# Reworking a Nanobody Loop Against a Sulfur Carrier Protein

The target was the sulfur carrier subunit of molybdopterin synthase from a Planctomycetaceae bacterium, a small protein that supplies sulfur for building the molybdenum cofactor. The binder was a nanobody, a single antibody domain. Residues in both chains are numbered sequentially along the sequences shown, not by an antibody scheme.

Target sequence: MTVTSTPQISVSVRLFAAARERAGAEVVTVQVPVNSRIADLRIVIGETVPSLKPLAAHLLFAIGTEYATDDAPLPASGEVVAFPPVSGG

Starting nanobody sequence: QVQLVESGGGLVQAGGSLRLACIASGRTSSIYTMAWFRQAPGKEREFVAAITLSDGSTYYGESVKGRFTISRDNAKNTVYLQMNRLKPEDTAVYFCAASREPDYPVFIRQLYAFWGQGTQVTVSS

Every structure and every outcome here was computed, not measured: a structure prediction model scored the interface of each variant, and the binding changes reflect those scores. Whether any of these designs binds in reality is unknown.

The site on the target was largely nonpolar. Strand residues A62, V81 and F83 lay beside loop residues F16, A17, G64, T65, Y67, P84 and V86. Charge sat at the edges, with R20 and E21 on a helix and E66 in a loop.

The nanobody met this surface mostly through CDR3, its third variable loop. In the starting model, the binder's P105 sat against the target's F16 and F83, Y104 covered A17, F83, P84 and V86, F107 touched A62 and T65, and I108 touched F83. The side chain of Y104 also hydrogen-bonded to the backbone of P85. D103 paired with A17 through hydrogen bonds and formed a salt bridge with R20, but lay near the like-charged E21. From the framework, F47 rested on T65. Each round below made one mutation in the best design so far.

## 1. P105→K

This mutation put a long, positively charged side chain in the middle of CDR3. It was predicted to render the binder much less potent at binding the target than the best design so far, which stayed as it was. P105 had nestled against the target's F16 and F83. With lysine, the model could not settle on a reliable placement, so there were no new contacts to read. A likely reason is that lysine gives up proline's compact, nonpolar ring where two phenylalanines had surrounded it.

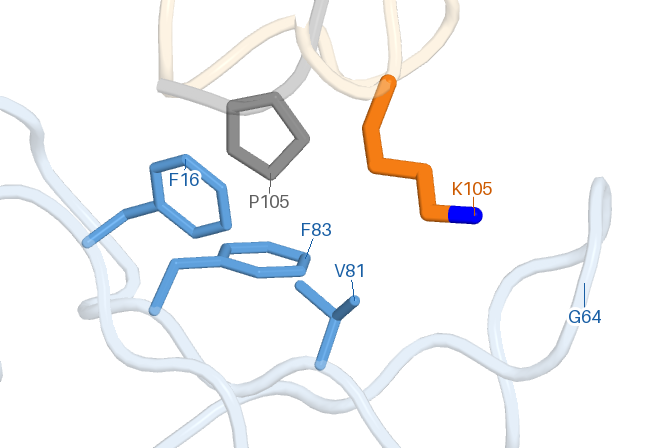
Close-up of P105→K with the target's F16, G64, V81 and F83; the old side chain is gray, the new one orange and the target's residues blue. Dashes in these pictures mark polar contacts in a single prediction; the description keeps to bonds found in a majority of the models.

## 2. P105→D

The same binder position now received a short, negatively charged side chain. All told, the P105→D variant was predicted to bind the target far more weakly, and the best design so far was kept. Once again the contacts with F16 and F83 had no dependable replacement in the model. Aspartate is much smaller than lysine, so length alone is unlikely to be the problem; its charge probably suits these aromatic neighbors poorly.

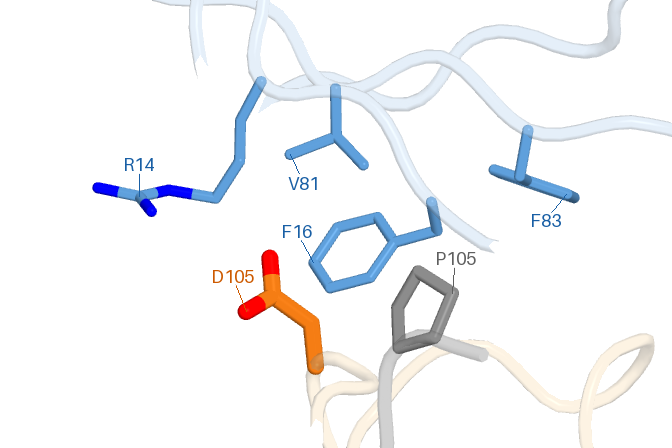
Close-up of P105→D with the target's R14, F16, V81 and F83 drawn.

## 3. F107→H

Here one aromatic ring replaced another, the new one smaller and more polar. Mutant: F107→H; predicted classification: affinity-neutral, so the best design so far did not change. F107 had touched the target's A62 and T65. H107 kept T65 and gained a side-chain hydrogen bond to the backbone of G64, while the whole pose shifted. Elsewhere in the binder, E101 now met V86, I108 met A62 and L111 met F83. These gains may have offset the loss of phenylalanine's greasier surface, though the shift makes the balance hard to assign.

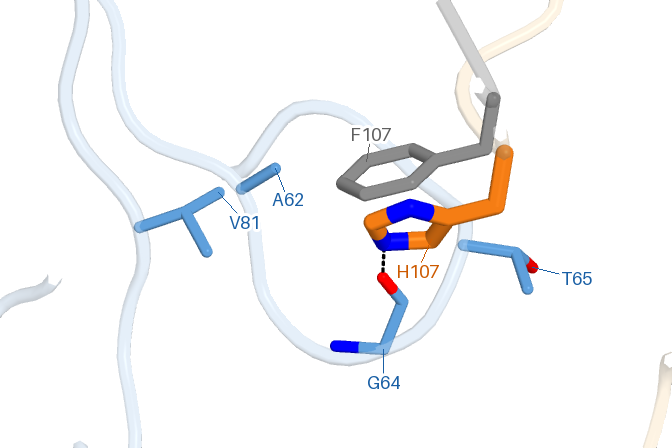
Close-up of F107→H with the target's A62, G64, T65 and V81 drawn.

## 4. I108→N

This mutation exchanged a branched, nonpolar side chain in CDR3 for a polar amide. Per the model, binding after I108→N moved downward relative to the best design so far, which was retained. I108 had rested on the target's F83; the asparagine variant gave no trustworthy pose to compare. The plain inference is that an amide is a poor partner for a phenylalanine ring, since it offers polarity where the neighbor offers none.

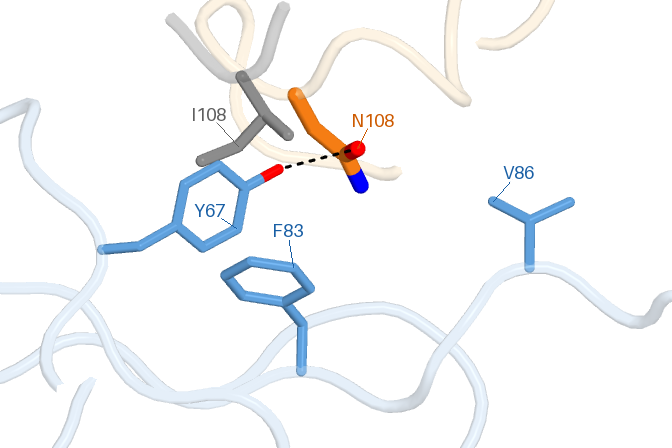
Close-up of I108→N with the target's Y67, F83 and V86 drawn.

## 5. Q110→N

Near the end of CDR3, this mutation shortened an amide side chain by one carbon. It was predicted to render the binder about equally potent at binding the target, and the best design so far stayed in place. Q110 had made only glancing contact with the target's Y67 and V86, and N110 did the same. With the same chemistry and so little contact at stake, a flat result is unsurprising.

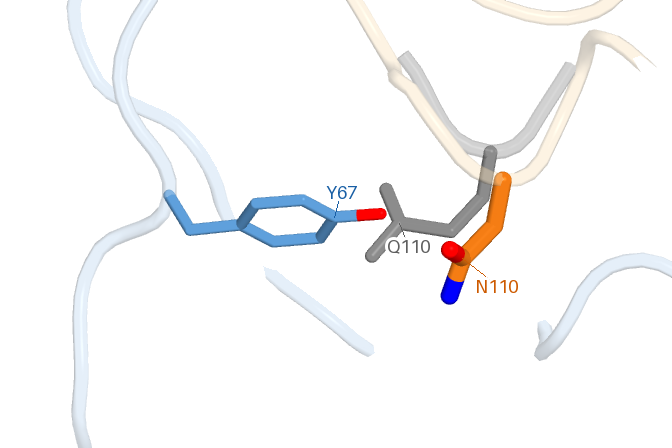
Close-up of Q110→N with the target's Y67 drawn.

## 6. P105→R

Arginine, long and positively charged, was placed at the binder's position 105. All told, the P105→R variant was predicted to bind the target far more weakly, leaving the best design so far untouched. The proline's contacts with F16 and F83 were replaced by nothing the model could place with confidence. As with lysine, a bulky charged group probably fits badly where a small nonpolar ring had been.

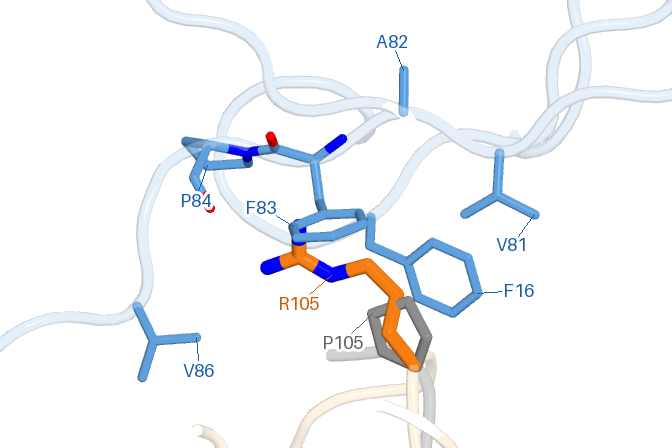
Close-up of P105→R, laid onto the earlier design's pose, with the target's F16, V81, A82, F83, P84 and V86 drawn.

## 7. P105→W

This mutation kept position 105 nonpolar for the most part but made it far larger. Mutant: P105→W; predicted classification: strongly affinity-reducing. The best design so far was unchanged. Tryptophan might have been expected to enjoy the company of F16 and F83, yet the model found no convincing arrangement for it. Since charge cannot be blamed here, size is the likelier obstacle.

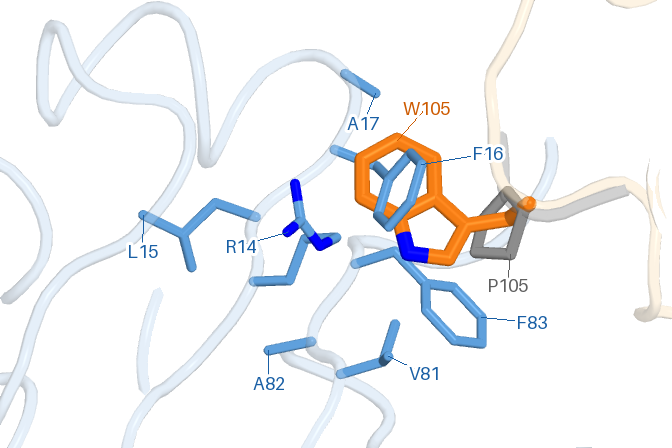
Close-up of P105→W, laid onto the earlier design's pose, with the target's R14, L15, F16, A17, V81, A82 and F83 drawn.

## 8. P105→M

Methionine brought an uncharged, nonpolar but flexible chain to the same position. Per the model, binding after P105→M moved sharply downward relative to the best design so far, which was kept. The contacts with F16 and F83 were again left without a reliable successor. Nonpolar character alone was evidently not enough in the model; proline's compact, rigid ring may be what matters.

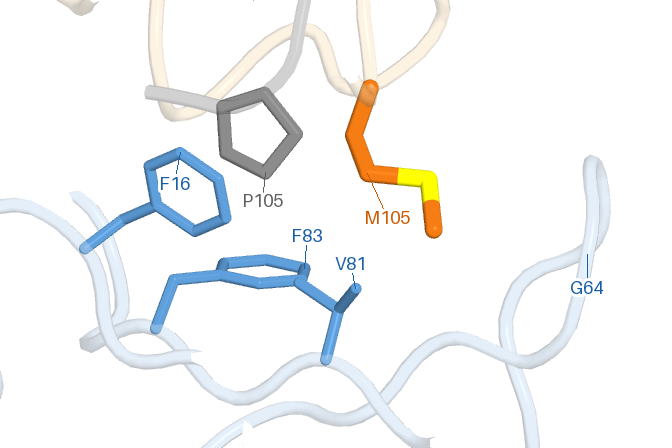
Close-up of P105→M with the target's F16, G64, V81 and F83 drawn.

## 9. Q110→H

Position 110 now exchanged its amide for a polar aromatic ring. The mutation was predicted to render the binder about equally potent at binding the target, so the best design so far stayed. Unlike Q110, which had only grazed Y67 and V86, H110 hydrogen-bonded to Y67 and lay against it. Against that, the binder's F107 lost its contact with A62, and the binder's E44 came near the like-charged E66. The local gain may simply have been cancelled by these changes.

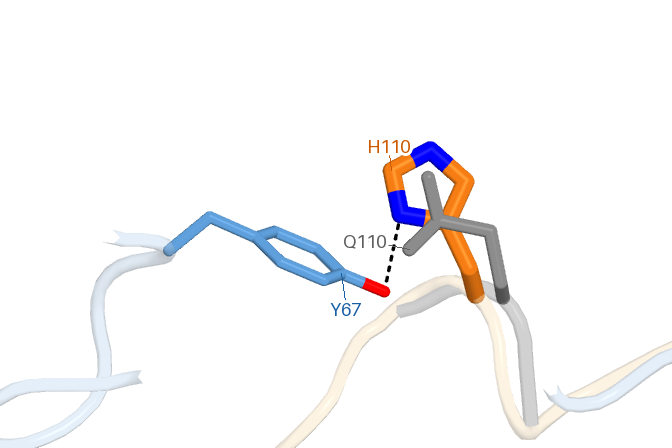
Close-up of Q110→H with the target's Y67 drawn.

## 10. D103→W

This mutation replaced a small acidic side chain in CDR3 with a large aromatic one. All told, the D103→W variant was predicted to bind the target more strongly, and it became the best design so far. D103 had formed a salt bridge with R20, while sitting near the like-charged E21. W103 gave up the salt bridge and the side chain's hydrogen bond to A17, but kept the backbone pairing with A17 and spread over A17 and E21. The added contact surface, together with relief from the repulsion at E21, plausibly outweighed the lost salt bridge.

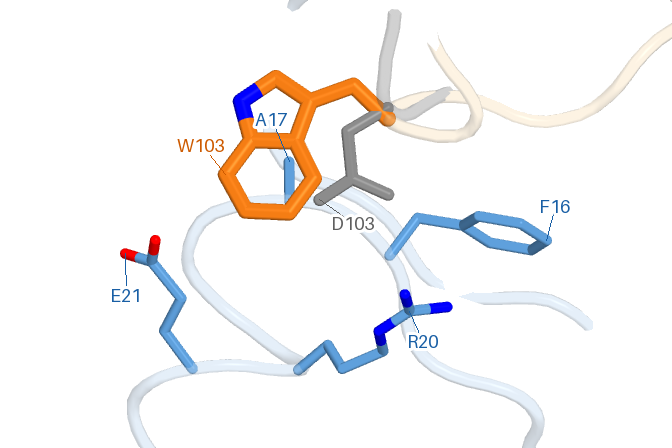
Close-up of D103→W with the target's F16, A17, R20 and E21 drawn.

## 11. F107→M

With W103 in place, the binder's F107 was exchanged for a flexible, nonaromatic side chain. Mutant: F107→M; predicted classification: strongly affinity-reducing. The best design so far, carrying W103, was kept. In that design F107 reached four target residues, A62, T65, Y67 and F83, and the methionine variant offered no dependable pose in return. Losing the flat ring beside Y67 and F83 is a reasonable explanation.

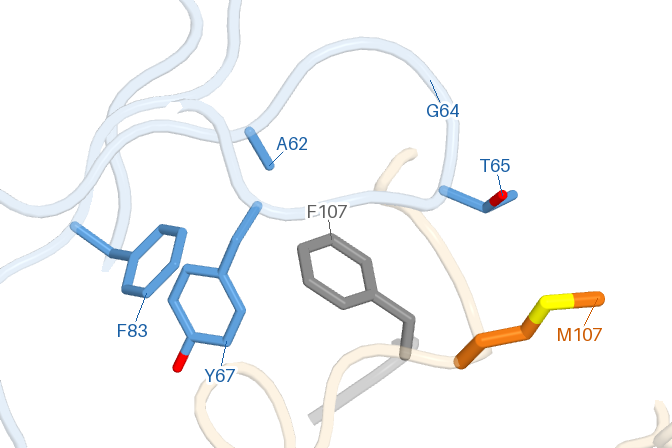
Close-up of F107→M with the target's A62, G64, T65, Y67 and F83 drawn.

## 12. P105→R

Arginine returned to position 105, this time beside W103. Per the model, binding after P105→R moved sharply downward relative to the best design so far, which did not change. P105 now touched V81 as well as F16 and F83, so the proline was surrounded by still more nonpolar surface. No clear placement emerged for arginine, whose charge and length again seem ill suited to these neighbors.

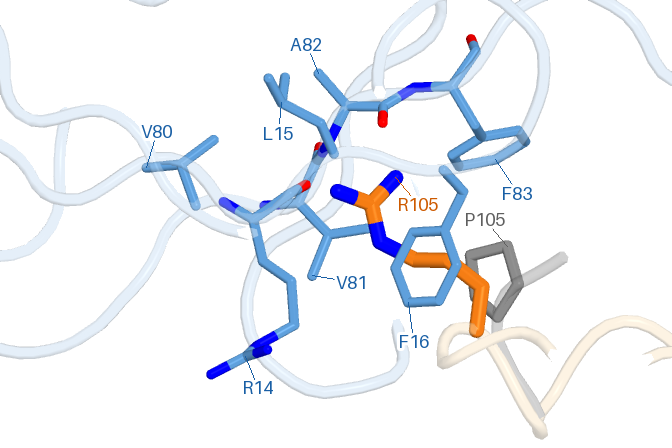
Close-up of P105→R, laid onto the earlier design's pose, with the target's R14, L15, F16, V80, V81, A82 and F83 drawn.

## 13. Y104→M

This mutation removed the aromatic ring next to W103. It was predicted to render the binder much less potent at binding the target, and the best design so far was retained. Y104 had lain across A17, F83 and V86; with methionine the model gave no settled pose. A slender, flexible chain probably cannot replace the broad face of tyrosine over these three residues.

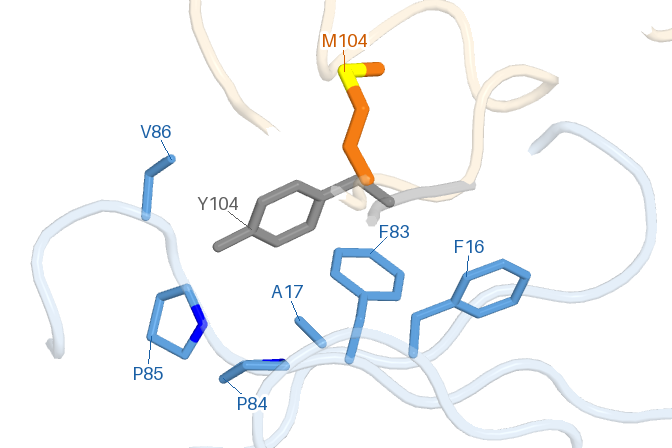
Close-up of Y104→M with the target's F16, A17, F83, P84, P85 and V86 drawn.

## 14. P105→K

Lysine was also tried again at 105 in the W103 background. All told, the P105→K variant was predicted to bind the target far more weakly, and the best design so far remained. The contacts with F16, V81 and F83 had no reliable replacement. The new tryptophan had not made the position any more welcoming to a long, charged side chain.

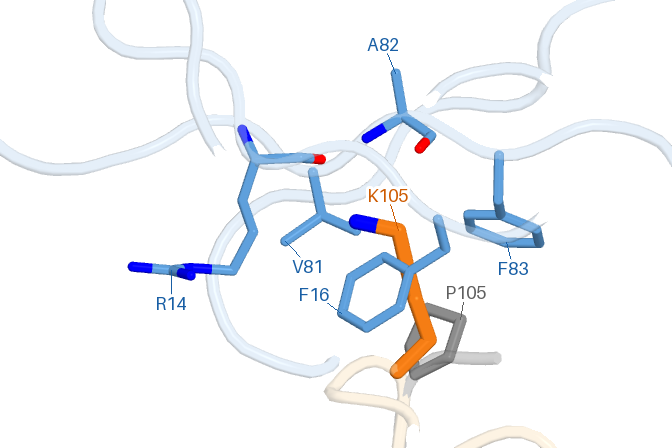
Close-up of P105→K, laid onto the earlier design's pose, with the target's R14, F16, V81, A82 and F83 drawn.

## 15. F107→L

Leucine kept position 107 nonpolar but removed its ring. Mutant: F107→L; predicted classification: strongly affinity-reducing, so the best design so far stood. F107's contacts with A62, T65, Y67 and F83 gave way to a variant the model could not place confidently. Because leucine is fully nonpolar, the loss points to the ring's shape and reach, not to greasiness alone.

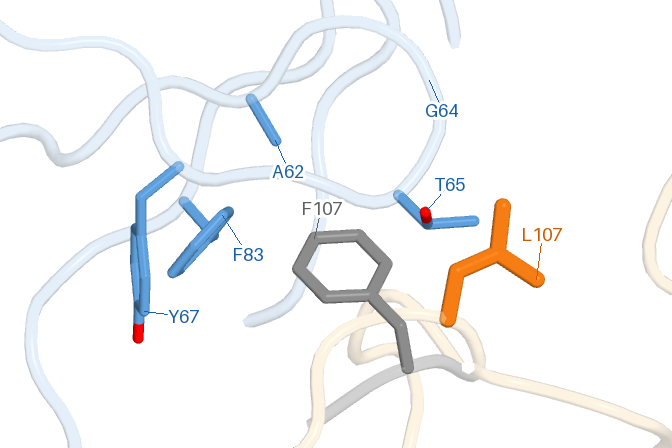
Close-up of F107→L with the target's A62, G64, T65, Y67 and F83 drawn.

## 16. I108→V

This mutation trimmed one carbon from a branched, nonpolar side chain. Per the model, binding after I108→V moved upward, and the variant became the best design so far. I108 had touched Y67 and F83; V108 kept only F83. Elsewhere, the backbone of the binder's framework residue E62 gained a hydrogen bond to the target's E66. The smaller side chain may have let the interface settle slightly closer, but the contacts do not prove it.

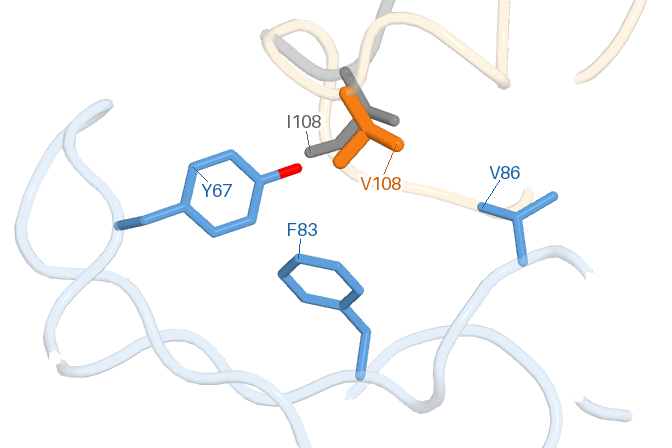
Close-up of I108→V with the target's Y67, F83 and V86 drawn.

## 17. P102→K

At the edge of CDR3, a proline gave way to a long, positively charged side chain. The mutation was predicted to render the binder more potent at binding the target, and it was carried forward as the best design so far. P102 had only grazed the target's F16, and K102 did no more. The one recorded gain was at its neighbor W103, which picked up contact with A17. The contacts at position 102 itself do not explain the improvement.

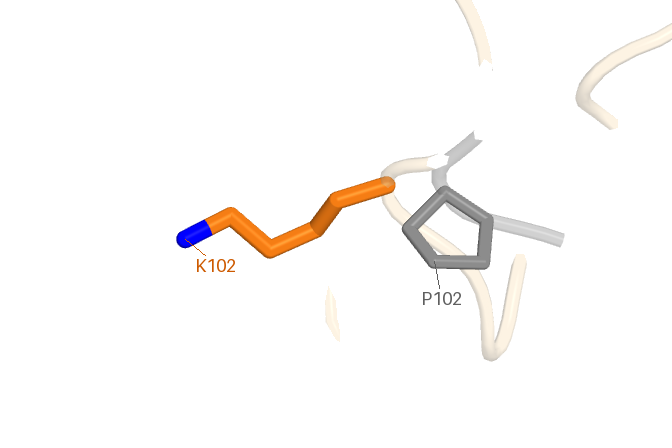
Close-up of P102→K, where no target residue lies close enough to be drawn.

## 18. Q110→T

Threonine, shorter and branched, replaced the amide at position 110. All told, the Q110→T variant was predicted to bind the target more weakly, and the best design so far was kept. Q110 had rested against V86, whereas T110 only skimmed it. The shorter side chain probably reached too little of the valine.

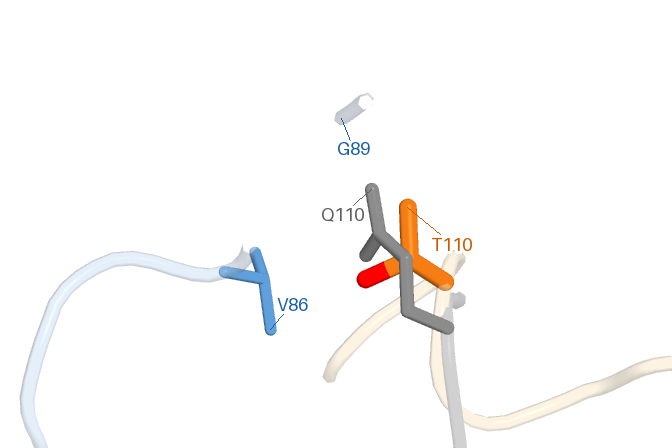
Close-up of Q110→T with the target's V86 and G89 drawn.

## The overall best design

The best design overall was the one reached with P102→K, which combined D103→W, I108→V and P102→K. It was predicted to bind far more strongly than the starting nanobody, with moderate confidence in its modelled interface.

Final nanobody sequence: QVQLVESGGGLVQAGGSLRLACIASGRTSSIYTMAWFRQAPGKEREFVAAITLSDGSTYYGESVKGRFTISRDNAKNTVYLQMNRLKPEDTAVYFCAASREKWYPVFVRQLYAFWGQGTQVTVSS

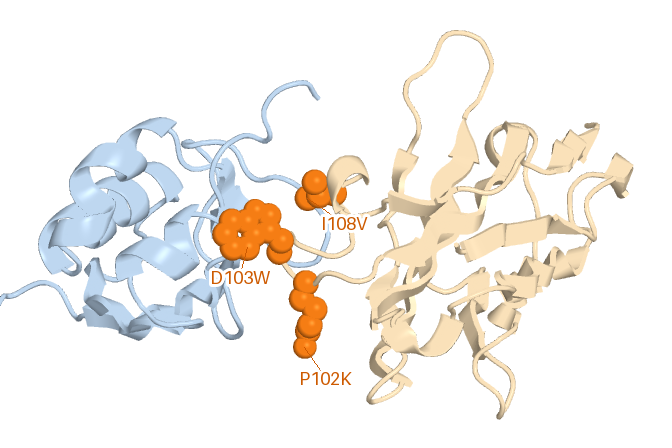
The whole final complex, with the target in pale blue, the binder in pale orange and the side chains that differ from the start as orange spheres.

## What this target wants from a binder

The predictions favor a snug, mostly nonpolar CDR3 laid over F83 and its neighbors. Position 105 carries the strictest demand: keep proline against F16, V81 and F83. Lysine, arginine, aspartate, tryptophan and methionine were all predicted to be far worse, so neither charge, bulk nor flexible greasiness substitutes for that compact ring.

Position 107 favors an aromatic side chain over A62, T65, Y67 and F83. Leucine and methionine fell far behind, while histidine held level, though it was tried only before W103 arrived. Position 104 favors tyrosine across A17, F83 and V86, on the evidence of a single replacement.

Position 108 wants a small, branched, nonpolar side chain against F83: valine was preferred to isoleucine, and asparagine did worse. At 103, a broad aromatic over A17 and E21 was favored over an acid that risks repulsion from E21. Position 110 is more forgiving, accepting asparagine or histidine in the starting design, but threonine cost contact with V86 in the later one. Lysine at 102 was favored for reasons the contacts leave open.